# Antibody Fv variants against Lectin A

The target is Lectin A from Photorhabdus laumondii subsp. laumondii.

Target sequence: MSDWSGSVPANAENGKSTGLILKQGDTISVVAHGWVKYGRDNVEWAAPDGPVPNNPQPSSIATLVAKIANKKFAIGNGVLHKTVPVDGELILLFNDVPGTFGDNSGEFQVEVIIESRYSPLK

Starting Fv: VH: QITLKESGPTLVKPTQTLTLTCTFSGFSLSDADVEVSWIRQPPGKALEWLASIFWNDNKYYNPSLKSRLTVTKDTSKNQVVLTMTNMDPVDTATYYCARGENSGFDYWGQGTLVTVSS VL: DIQMTQSPSSLSTSVGDRVTITCRASQDVEFVVAWYQQKPGKAPKLLIYDAVILRSGVASRFSGSGSGTDFTFTISSLQPEDVATYFCQQSSTAPETFGQGTKLEIK

Backbone model:
């Protein structure tokens, strides 16, 4: 049913390559679940939507995101019918502060569906 | 050390075609996920994105200007070239090239003021 | 196109004061917002990316917050060298668009 499913390790600074090649205007849907440990001394927990317990000032840090080329967009626990902003391979990433990935552990389980392929006329 | 520099004419007459070259060093357009973009700033006004070119030769243009813009690259020379046709006095602006990274542009050229007048 | 509307358009305040600049997107841009400083005659300098992440080498008095449509840029204690124009940018949806800027001056 999904076009891709797999795990996204919290310690992968360059994220998880899905092998899905997308084009600007394609639409995708994503669902995710699981637990990871992050933060200084690896004592903080996150779900794909972010830190647990919830951070009172929400940010993209410690959330599941997508990256295509140099562009990021939010995933969290999931997105429906997300329009792809640029061409490239879909990379899935636990969005931690650069240089702080080494102590992270755990992984998210993620499924991706390509809902439609954009087909420009001309 | 990453640097970019714009070069080209500073005075253009209405209807003429503008050609600007961005020469950069400290990175390559053959490096994965690299983007170089052209952005302009009319005097006293907001920045306006014009075009982007990526390492894989994908090109994106501002829809409002797409018929007038062409962006190309020469990876061996570390250059990106912007061509903008049918220049008009409202196109008077400082033109920048910049490297795209994450949600923004992390390195910019110094900019070149292009004046369009009779 | 997504409009990025900044407030205020100009601000005059004192050294040591807290400065707050807001940016509102006309539609949801998630976290894909950057903040820049631009001094007269100079190219923009990226300070904050992904709405909240301070660029390496940028002073810790600068910060960003927000998601969705409402974003805030803060200078915790204004310094003389912070006199500049500040503006936001979204890159969630093409074309990338920029706020009109906030000119910051010292009284």
């Amino acid at each position: 049913m999904s076009d891709w499913s797999g795990s996204v390790p919290a310690n992968a600074e360059n994220g998880k390559s899905t092998g899905l090649i997308l084009k600007q205007g394609d639409t995708i849907s994503v669902v995710a679940h699981g637990w990871v440990k992050y933060g200084r001394d690896n004592v903080e927990w996150a779900a794909p939507d972010g830190p647990v317990p919830n951070n009172p000032q929400p940010s993209s840090i410690a959330t599941l995101v997508a990256k295509i080329a140099n562009k990021k967009f939010a995933i969290g626990n999931g997105v429906l019918h997300k329009t792809v902003p640029v061409d490239g391979e879909l990379i899935l990433l636990f969005n931690d502060v650069p240089g702080t990935f080494g102590d992270n552990s755990g992984e998210f389980q993620v499924e991706v569906i390509i809902e439609s392929r954009y087909s420009p006329l001309k | 050390q990453i640097t970019l520099k714009e070069s080209g004419p500073t005075l253009v007459k209405p209807t003429q075609t503008l050609t600007l070259t961005c020469t950069f060093s400290g990175f390559s357009l053959s490096d994965a996920d690299v983007e170089v973009s052209w952005i302009r700033q009319p005097p006293g006004k907001a920045l306006e994105w014009l075009a982007s070119i990526f390492w894989n030769d994908n090109k994106y243009y501002n829809p409002s200007l797409k018929s007038r813009l062409t962006v190309t690259k020469d990876t061996s020379k570390n250059q990106v070239v912007l061509t903008m046709t049918n220049m008009d006095p409202v196109d008077t602006a400082t033109y920048y090239c910049a490297r795209g990274e994450n949600s923004g542009f992390d390195y910019w050229g110094q900019g070149t003021l292009v004046t369009v007048s009779s | 196109d997504i409009q990025m509307t900044q407030s205020p358009s100009s601000l005059s305040t004192s050294v040591g004061d807290r400065v707050t600049i807001t940016c509102r997107a006309s539609q949801d841009v998630e976290f894909v917002v950057a903040w820049y400083q631009q001094k007269p005659g100079k190219a923009p300098k990226l300070l904050i990316y992904d709405a909240v992440i301070l660029r390496s080498g940028v002073a810790s008095r600068f910060s960003g917050s927000g998601s969705g449509t409402d974003f805030t840029f803060t200078i915790s204690s204004l310094q003389p060298e912070d006199v500049a124009t500040y503006f936001c940018q979204q890159s969630s949806t093409a074309p990338e668009t920029f706020g009109q800027g906030t000119k910051l001056e010292i009284k």

All structures and outcomes here are computed predictions, and none has been confirmed by experiment.

## H:Ser103→Thr

Versus the starting design, H:Ser103→Thr is predicted to bind about equally well. (H: and L: mark the heavy and light chains, each numbered sequentially; target residues have no prefix.) The CDR-H3 serine has no stable partner, and threonine only grazes Asn70. H:Asp33 gains a salt bridge to Lys67 and a backbone hydrogen bond to Asn70, while H:Glu35 and H:Gly100 lose their bonds to Asn70. These shifts may cancel out. The starting design remains the current lead.

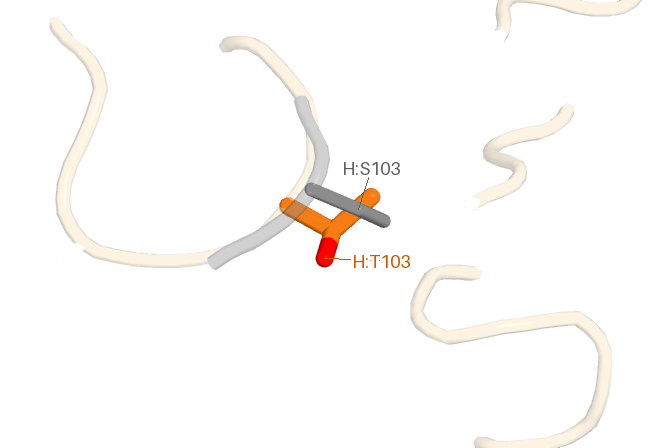
H:Ser103→Thr, with the old side chain gray and the new one orange; target residues, blue in close-ups, are too distant to appear here. Each close-up shows one of several predicted models, with close polar atoms joined by dashes; the description keeps to bonds found in a majority of the models.

## L:Val52→Phe

L:Val52→Phe has the predicted effect of impairing binding. In CDR-L2, valine rests against Ser59, and the larger ring also reaches Pro58 and Ile61. Across the interface, however, H:Phe54 and H:Trp55 leave Ala69, and H:Tyr60 leaves Val86. Accommodating the ring may shift this Fv at the heavy chain's expense. The current lead is unchanged.

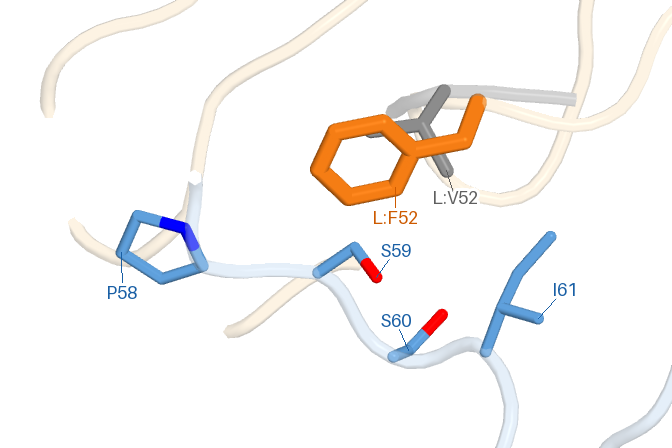
L:Val52→Phe beside target Pro58, Ser59, Ser60 and Ile61.

## H:Asp33→Trp + H:Asn102→Thr + L:Glu30→Asp

Predicted binding under these mutations is severely impaired. Beforehand, H:Asp33 lies against Ala69, H:Asn102 skims Asn70 through Lys72, and L:Glu30 bonds to the Ala74 backbone and pairs with Lys82. The variant cannot be placed reliably on the target, so its contacts are unknown and no single mutation can be blamed. All three are dropped.

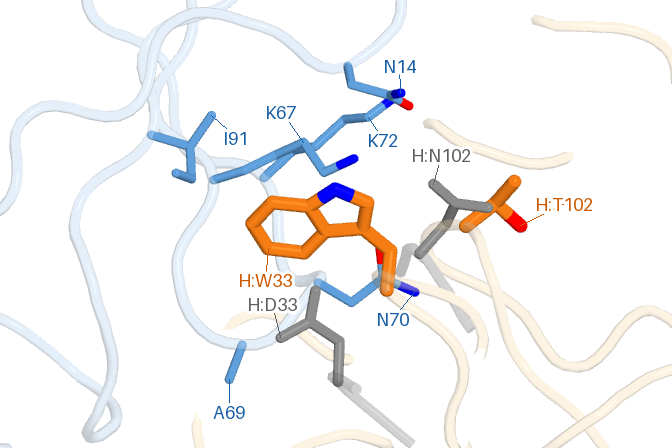
H:Asp33→Trp + H:Asn102→Thr, with target residues including Lys67, Ala69, Asn70 and Lys72.

## H:Asp33→Gln + L:Phe31→Val + L:Ile53→Phe

This variant's predicted affinity decreases. In CDR-L1, L:Phe31 nestles among Ser60, Val65, Lys72, Phe73 and Ala74, whereas valine merely brushes Ser60 and Lys72. H:Gln33 touches Ala69 more lightly than aspartate does. L:Phe53 keeps Ile61 and adds the stretch from Asn95 to Pro98. Losing the L:Phe31 ring plausibly outweighs that addition, though the effects cannot be separated. None is kept.

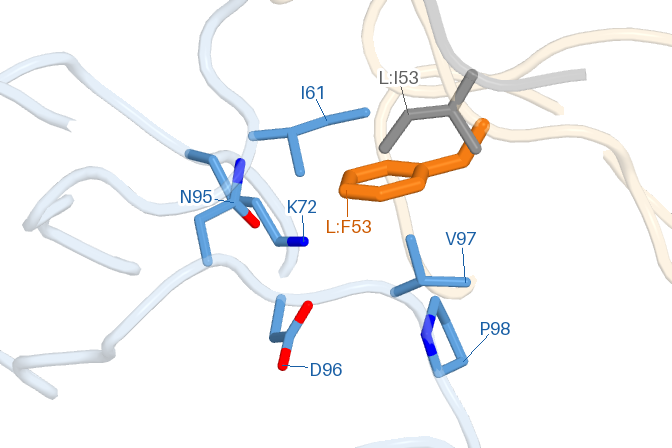
L:Ile53→Phe with target Ile61, Lys72 and Asn95 through Pro98.

## H:Trp55→Val

Modelled against the target, H:Trp55→Val brings a gain in affinity. The CDR-H2 tryptophan leans on Ala69, while valine makes no lasting contact. The new interactions lie elsewhere: H:Asp33 pairs with Lys67, H:Phe54 meets Asn70, and L:Val52 meets Ile61. Removing the bulky indole may let its neighbours settle closer, so a side chain that touches the target is not necessarily helping. This variant becomes the current lead.

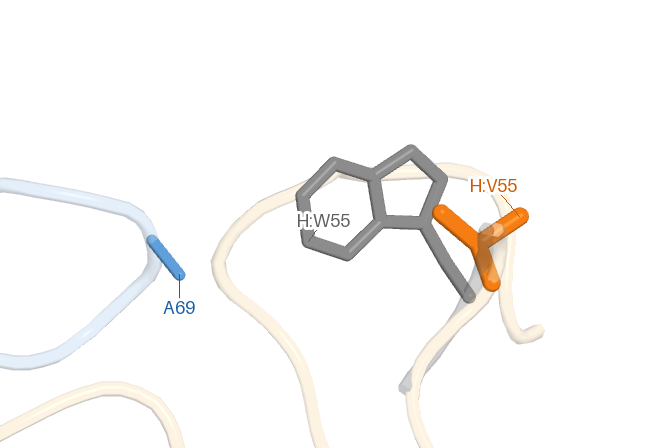
H:Trp55→Val near target Ala69.

## H:Phe54→Gln

With H:Phe54→Gln present, the binder's hold is expected to loosen. The CDR-H2 ring covers Ala69 and Asn70. Glutamine offers a hydrogen bond to Asn70 instead, and H:Asn58 and L:Ile53 lose their packing against Asp87 and Pro98, respectively. An interface hydrogen bond must compete with water, and this one probably fails to repay the lost packing. Phenylalanine stays.

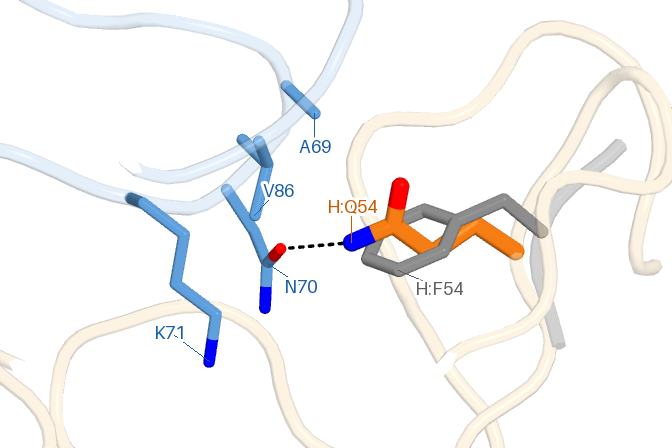
H:Phe54→Gln with target Ala69, Asn70, Lys71 and Val86.

## L:Glu96→Ala

Versus the current lead, L:Glu96→Ala is predicted to bind far worse. The CDR-L3 glutamate forms a salt bridge with Lys71, on a target strand, while alanine finds no steady partner. The bridge from H:Asp33 to Lys67 also disappears, although new heavy-chain hydrogen bonds form. A methyl group is probably too short to engage Lys71 at all. The mutation is discarded.

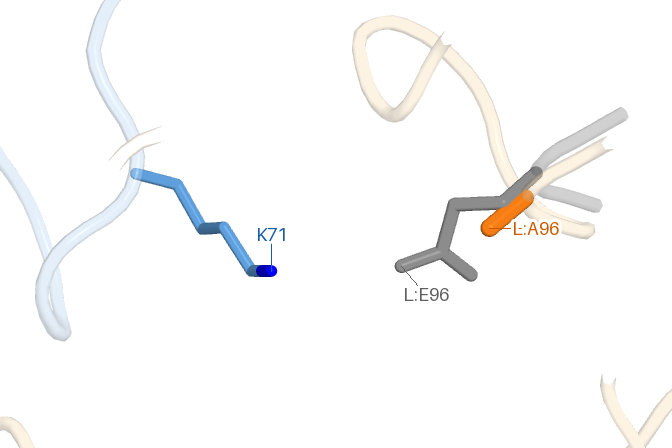
L:Glu96→Ala near target Lys71.

## L:Glu30→Tyr

For L:Glu30→Tyr, the prediction is a probable impairment of binding. Tyrosine still lies against Ala74, but gives up the CDR-L1 glutamate's hydrogen bond to that backbone, its contact with Phe73 and its salt bridge to Lys82. New light-chain contacts with Pro58 through Ser60 apparently do not compensate, which suggests that the carboxylate matters here. Glutamate is retained.

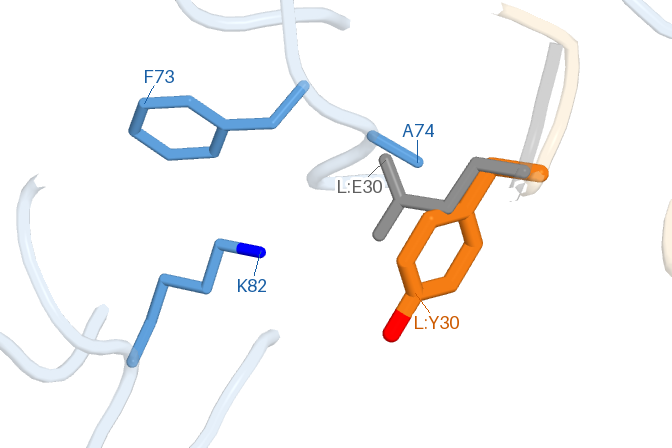
L:Glu30→Tyr with target Phe73, Ala74 and Lys82.

## H:Gly100→Ala + H:Asn102→Asp + L:Val52→Phe

Modelled binding under this combination is improved. In CDR-H3, H:Asn102 only grazes Asn70, whereas the similarly sized but charged aspartate forms a salt bridge with Lys72. H:Ala100 touches Asn70 lightly in place of glycine's backbone hydrogen bond. L:Phe52 rests on Ile61 as valine does, while L:Ile53 loses that contact.

The salt bridge is an attractive explanation, but no variant isolates it. L:Val52→Phe alone was unfavorable in the starting design, so its contribution here is uncertain. All three mutations pass into the current lead.

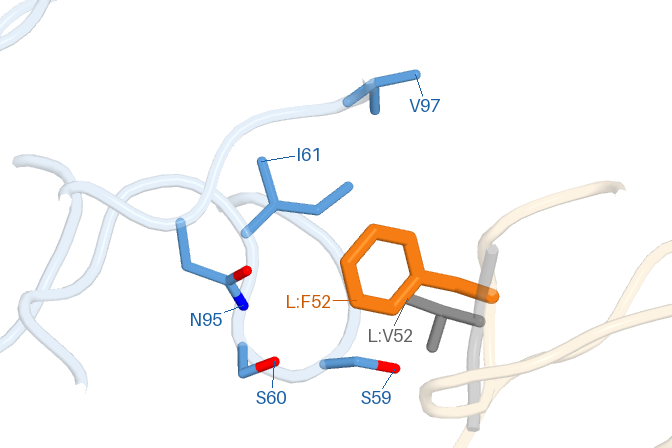
L:Val52→Phe with target Ser59, Ser60, Ile61, Asn95 and Val97.

## L:Glu96→Tyr

The L:Glu96→Tyr variant's computed affinity increases slightly. Tyrosine replaces the salt bridge to Lys71 with packing against the same residue. Lysine has a long hydrocarbon stem as well as a charged tip, and an aromatic ring can suit both. Read alongside the alanine variant, this suggests that reaching Lys71 matters more here than carrying a negative charge. Tyrosine joins the current lead.

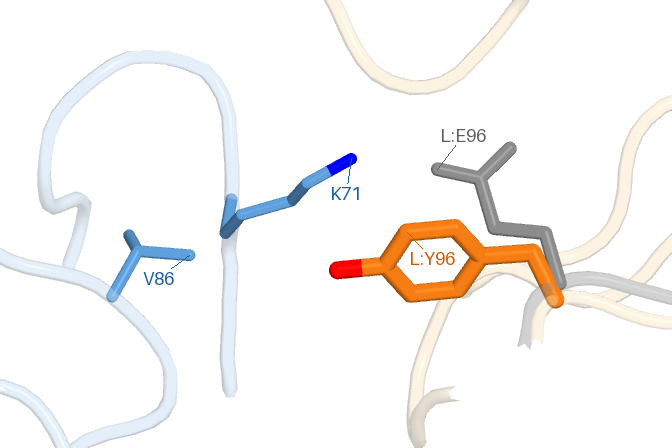
L:Glu96→Tyr with target Lys71 and Val86.

## H:Asp102→Tyr

Modelled against the target, H:Asp102→Tyr brings a large loss in affinity. It removes the carboxylate paired with Lys72, and no dependable bound structure emerges to show where tyrosine goes. Lost charge, added bulk or both could be responsible. An exchange that suits one lysine's surroundings need not suit another's. Aspartate stays.

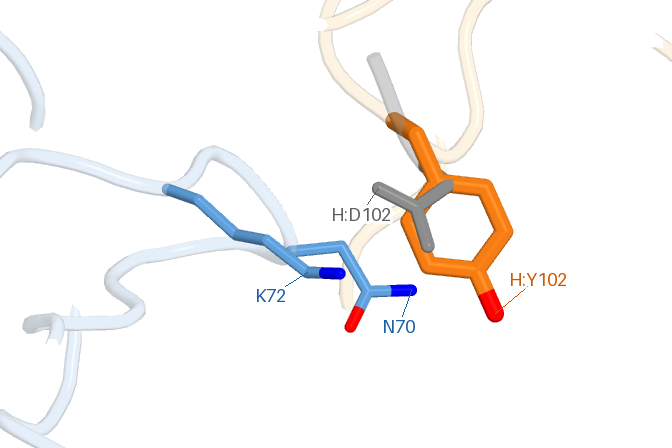
H:Asp102→Tyr with target Asn70 and Lys72.

## H:Ala32→Lys + H:Val55→Trp + H:Ser103→Thr

With these mutations present, the binder's hold is expected to loosen slightly. H:Lys32 loses alanine's faint touch on Ala69, H:Trp55 returns to Ala69, and H:Thr103 lies against Lys72 where serine skims Asn70. Meanwhile H:Asp33 stops packing against Asn70, and L:Ile53 leaves Pro98. A cost from tryptophan would agree with the earlier result at that position, but the other mutations may contribute. The current lead stands.

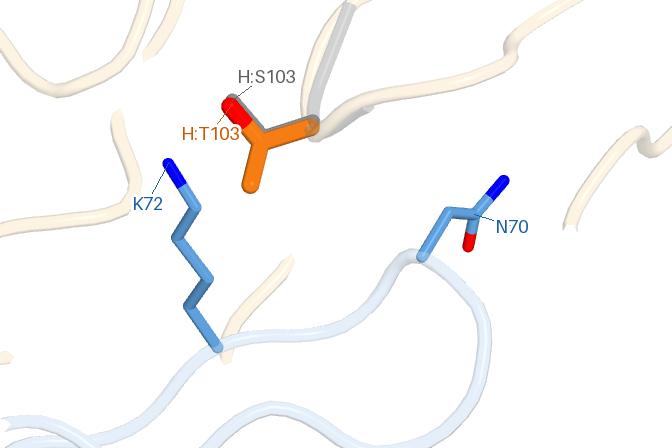
H:Ser103→Thr with target Asn70 and Lys72.

## H:Glu35→His

Versus the current lead, H:Glu35→His is predicted to bind far worse. This CDR-H1 glutamate hydrogen-bonds to Asn70 and forms a salt bridge with Lys71. Histidine is shorter and lacks the negative charge, so it probably cannot fill that role, although the modelled complex is too uncertain to show its contacts. Glutamate is kept.

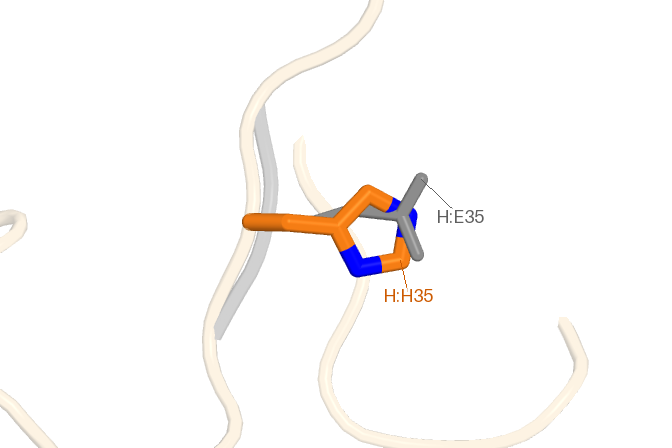
H:Glu35→His, with the previous binder overlaid on the new pose and no target residue near enough to draw.

## L:Glu30→Tyr + L:Phe31→Met + L:Phe52→Trp

For this combination, the prediction is a large impairment of binding. L:Tyr30 touches Phe73 and Lys82 without glutamate's salt bridge or its bond to Ala74. L:Met31 keeps Ser60, Val65 and Lys72 but loses Phe73 and Ala74. L:Trp52 extends from Ile61 to Ser59 and Val97. Elsewhere, L:Asp28 picks up Lys82, while H:Asp102 loses its bridge to Lys72. L:Glu30→Tyr was unfavorable alone and probably explains part of the drop. None is carried forward.

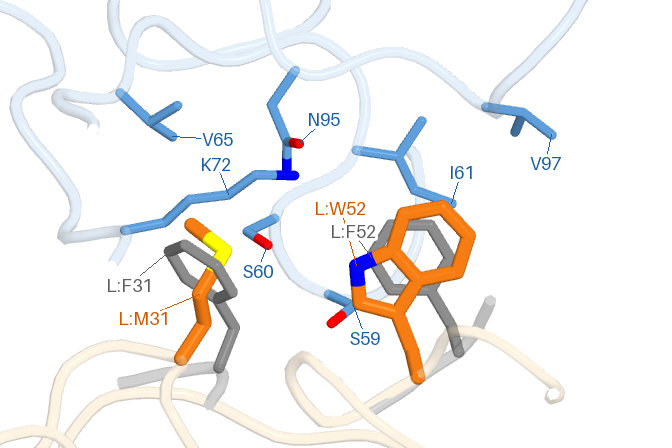
L:Phe31→Met + L:Phe52→Trp, with target residues including Ser60, Ile61, Val65 and Lys72.

## The resulting design

The best design overall carries H:Trp55→Val + H:Gly100→Ala + H:Asn102→Asp + L:Val52→Phe + L:Glu96→Tyr, and is predicted to bind far better than the start.

Final Fv: VH: QITLKESGPTLVKPTQTLTLTCTFSGFSLSDADVEVSWIRQPPGKALEWLASIFVNDNKYYNPSLKSRLTVTKDTSKNQVVLTMTNMDPVDTATYYCARAEDSGFDYWGQGTLVTVSS VL: DIQMTQSPSSLSTSVGDRVTITCRASQDVEFVVAWYQQKPGKAPKLLIYDAFILRSGVASRFSGSGSGTDFTFTISSLQPEDVATYFCQQSSTAPYTFGQGTKLEIK

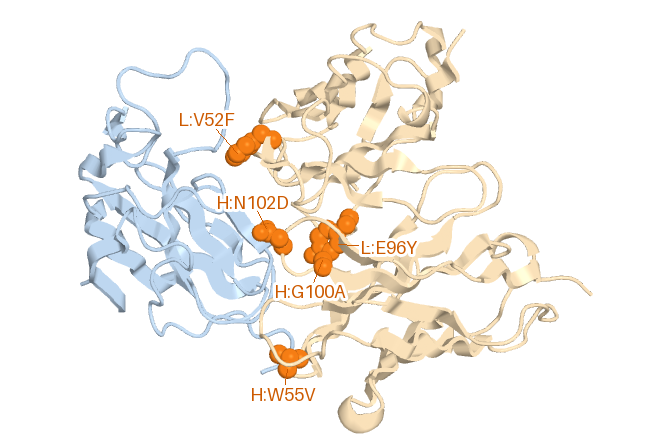
The whole final complex, with the target pale blue, the binder pale orange and side chains that differ from the start as orange spheres.

## What Lectin A wants from a binder

The predictions favor acidic side chains facing the target's strand lysines: H:Glu35 at Lys71, H:Asp102 and L:Asp50 at Lys72, and L:Glu30 at Lys82. At L:96 they favor a side chain that reaches Lys71, with tyrosine slightly ahead of glutamate.

They also favor aromatic packing, from H:Phe54 over Ala69 and Asn70 and probably from L:Phe31 around Val65 and Phe73, though the latter is varied only in combinations. H:Tyr60 at Gln24 and Val86, L:Phe52 at Ile61, and backbone bonds from H:Asp33 and H:Ala100 to Asn70 extend the final interface, but their individual value is not established.

At H:55, compact valine is preferred to tryptophan. The predictions argue against replacing the acids at H:35, H:102 or L:30 with rings, exchanging H:Phe54 for glutamine, or shortening L:96 to alanine. They also caution against bulk that gains local contacts while costing others across the interface.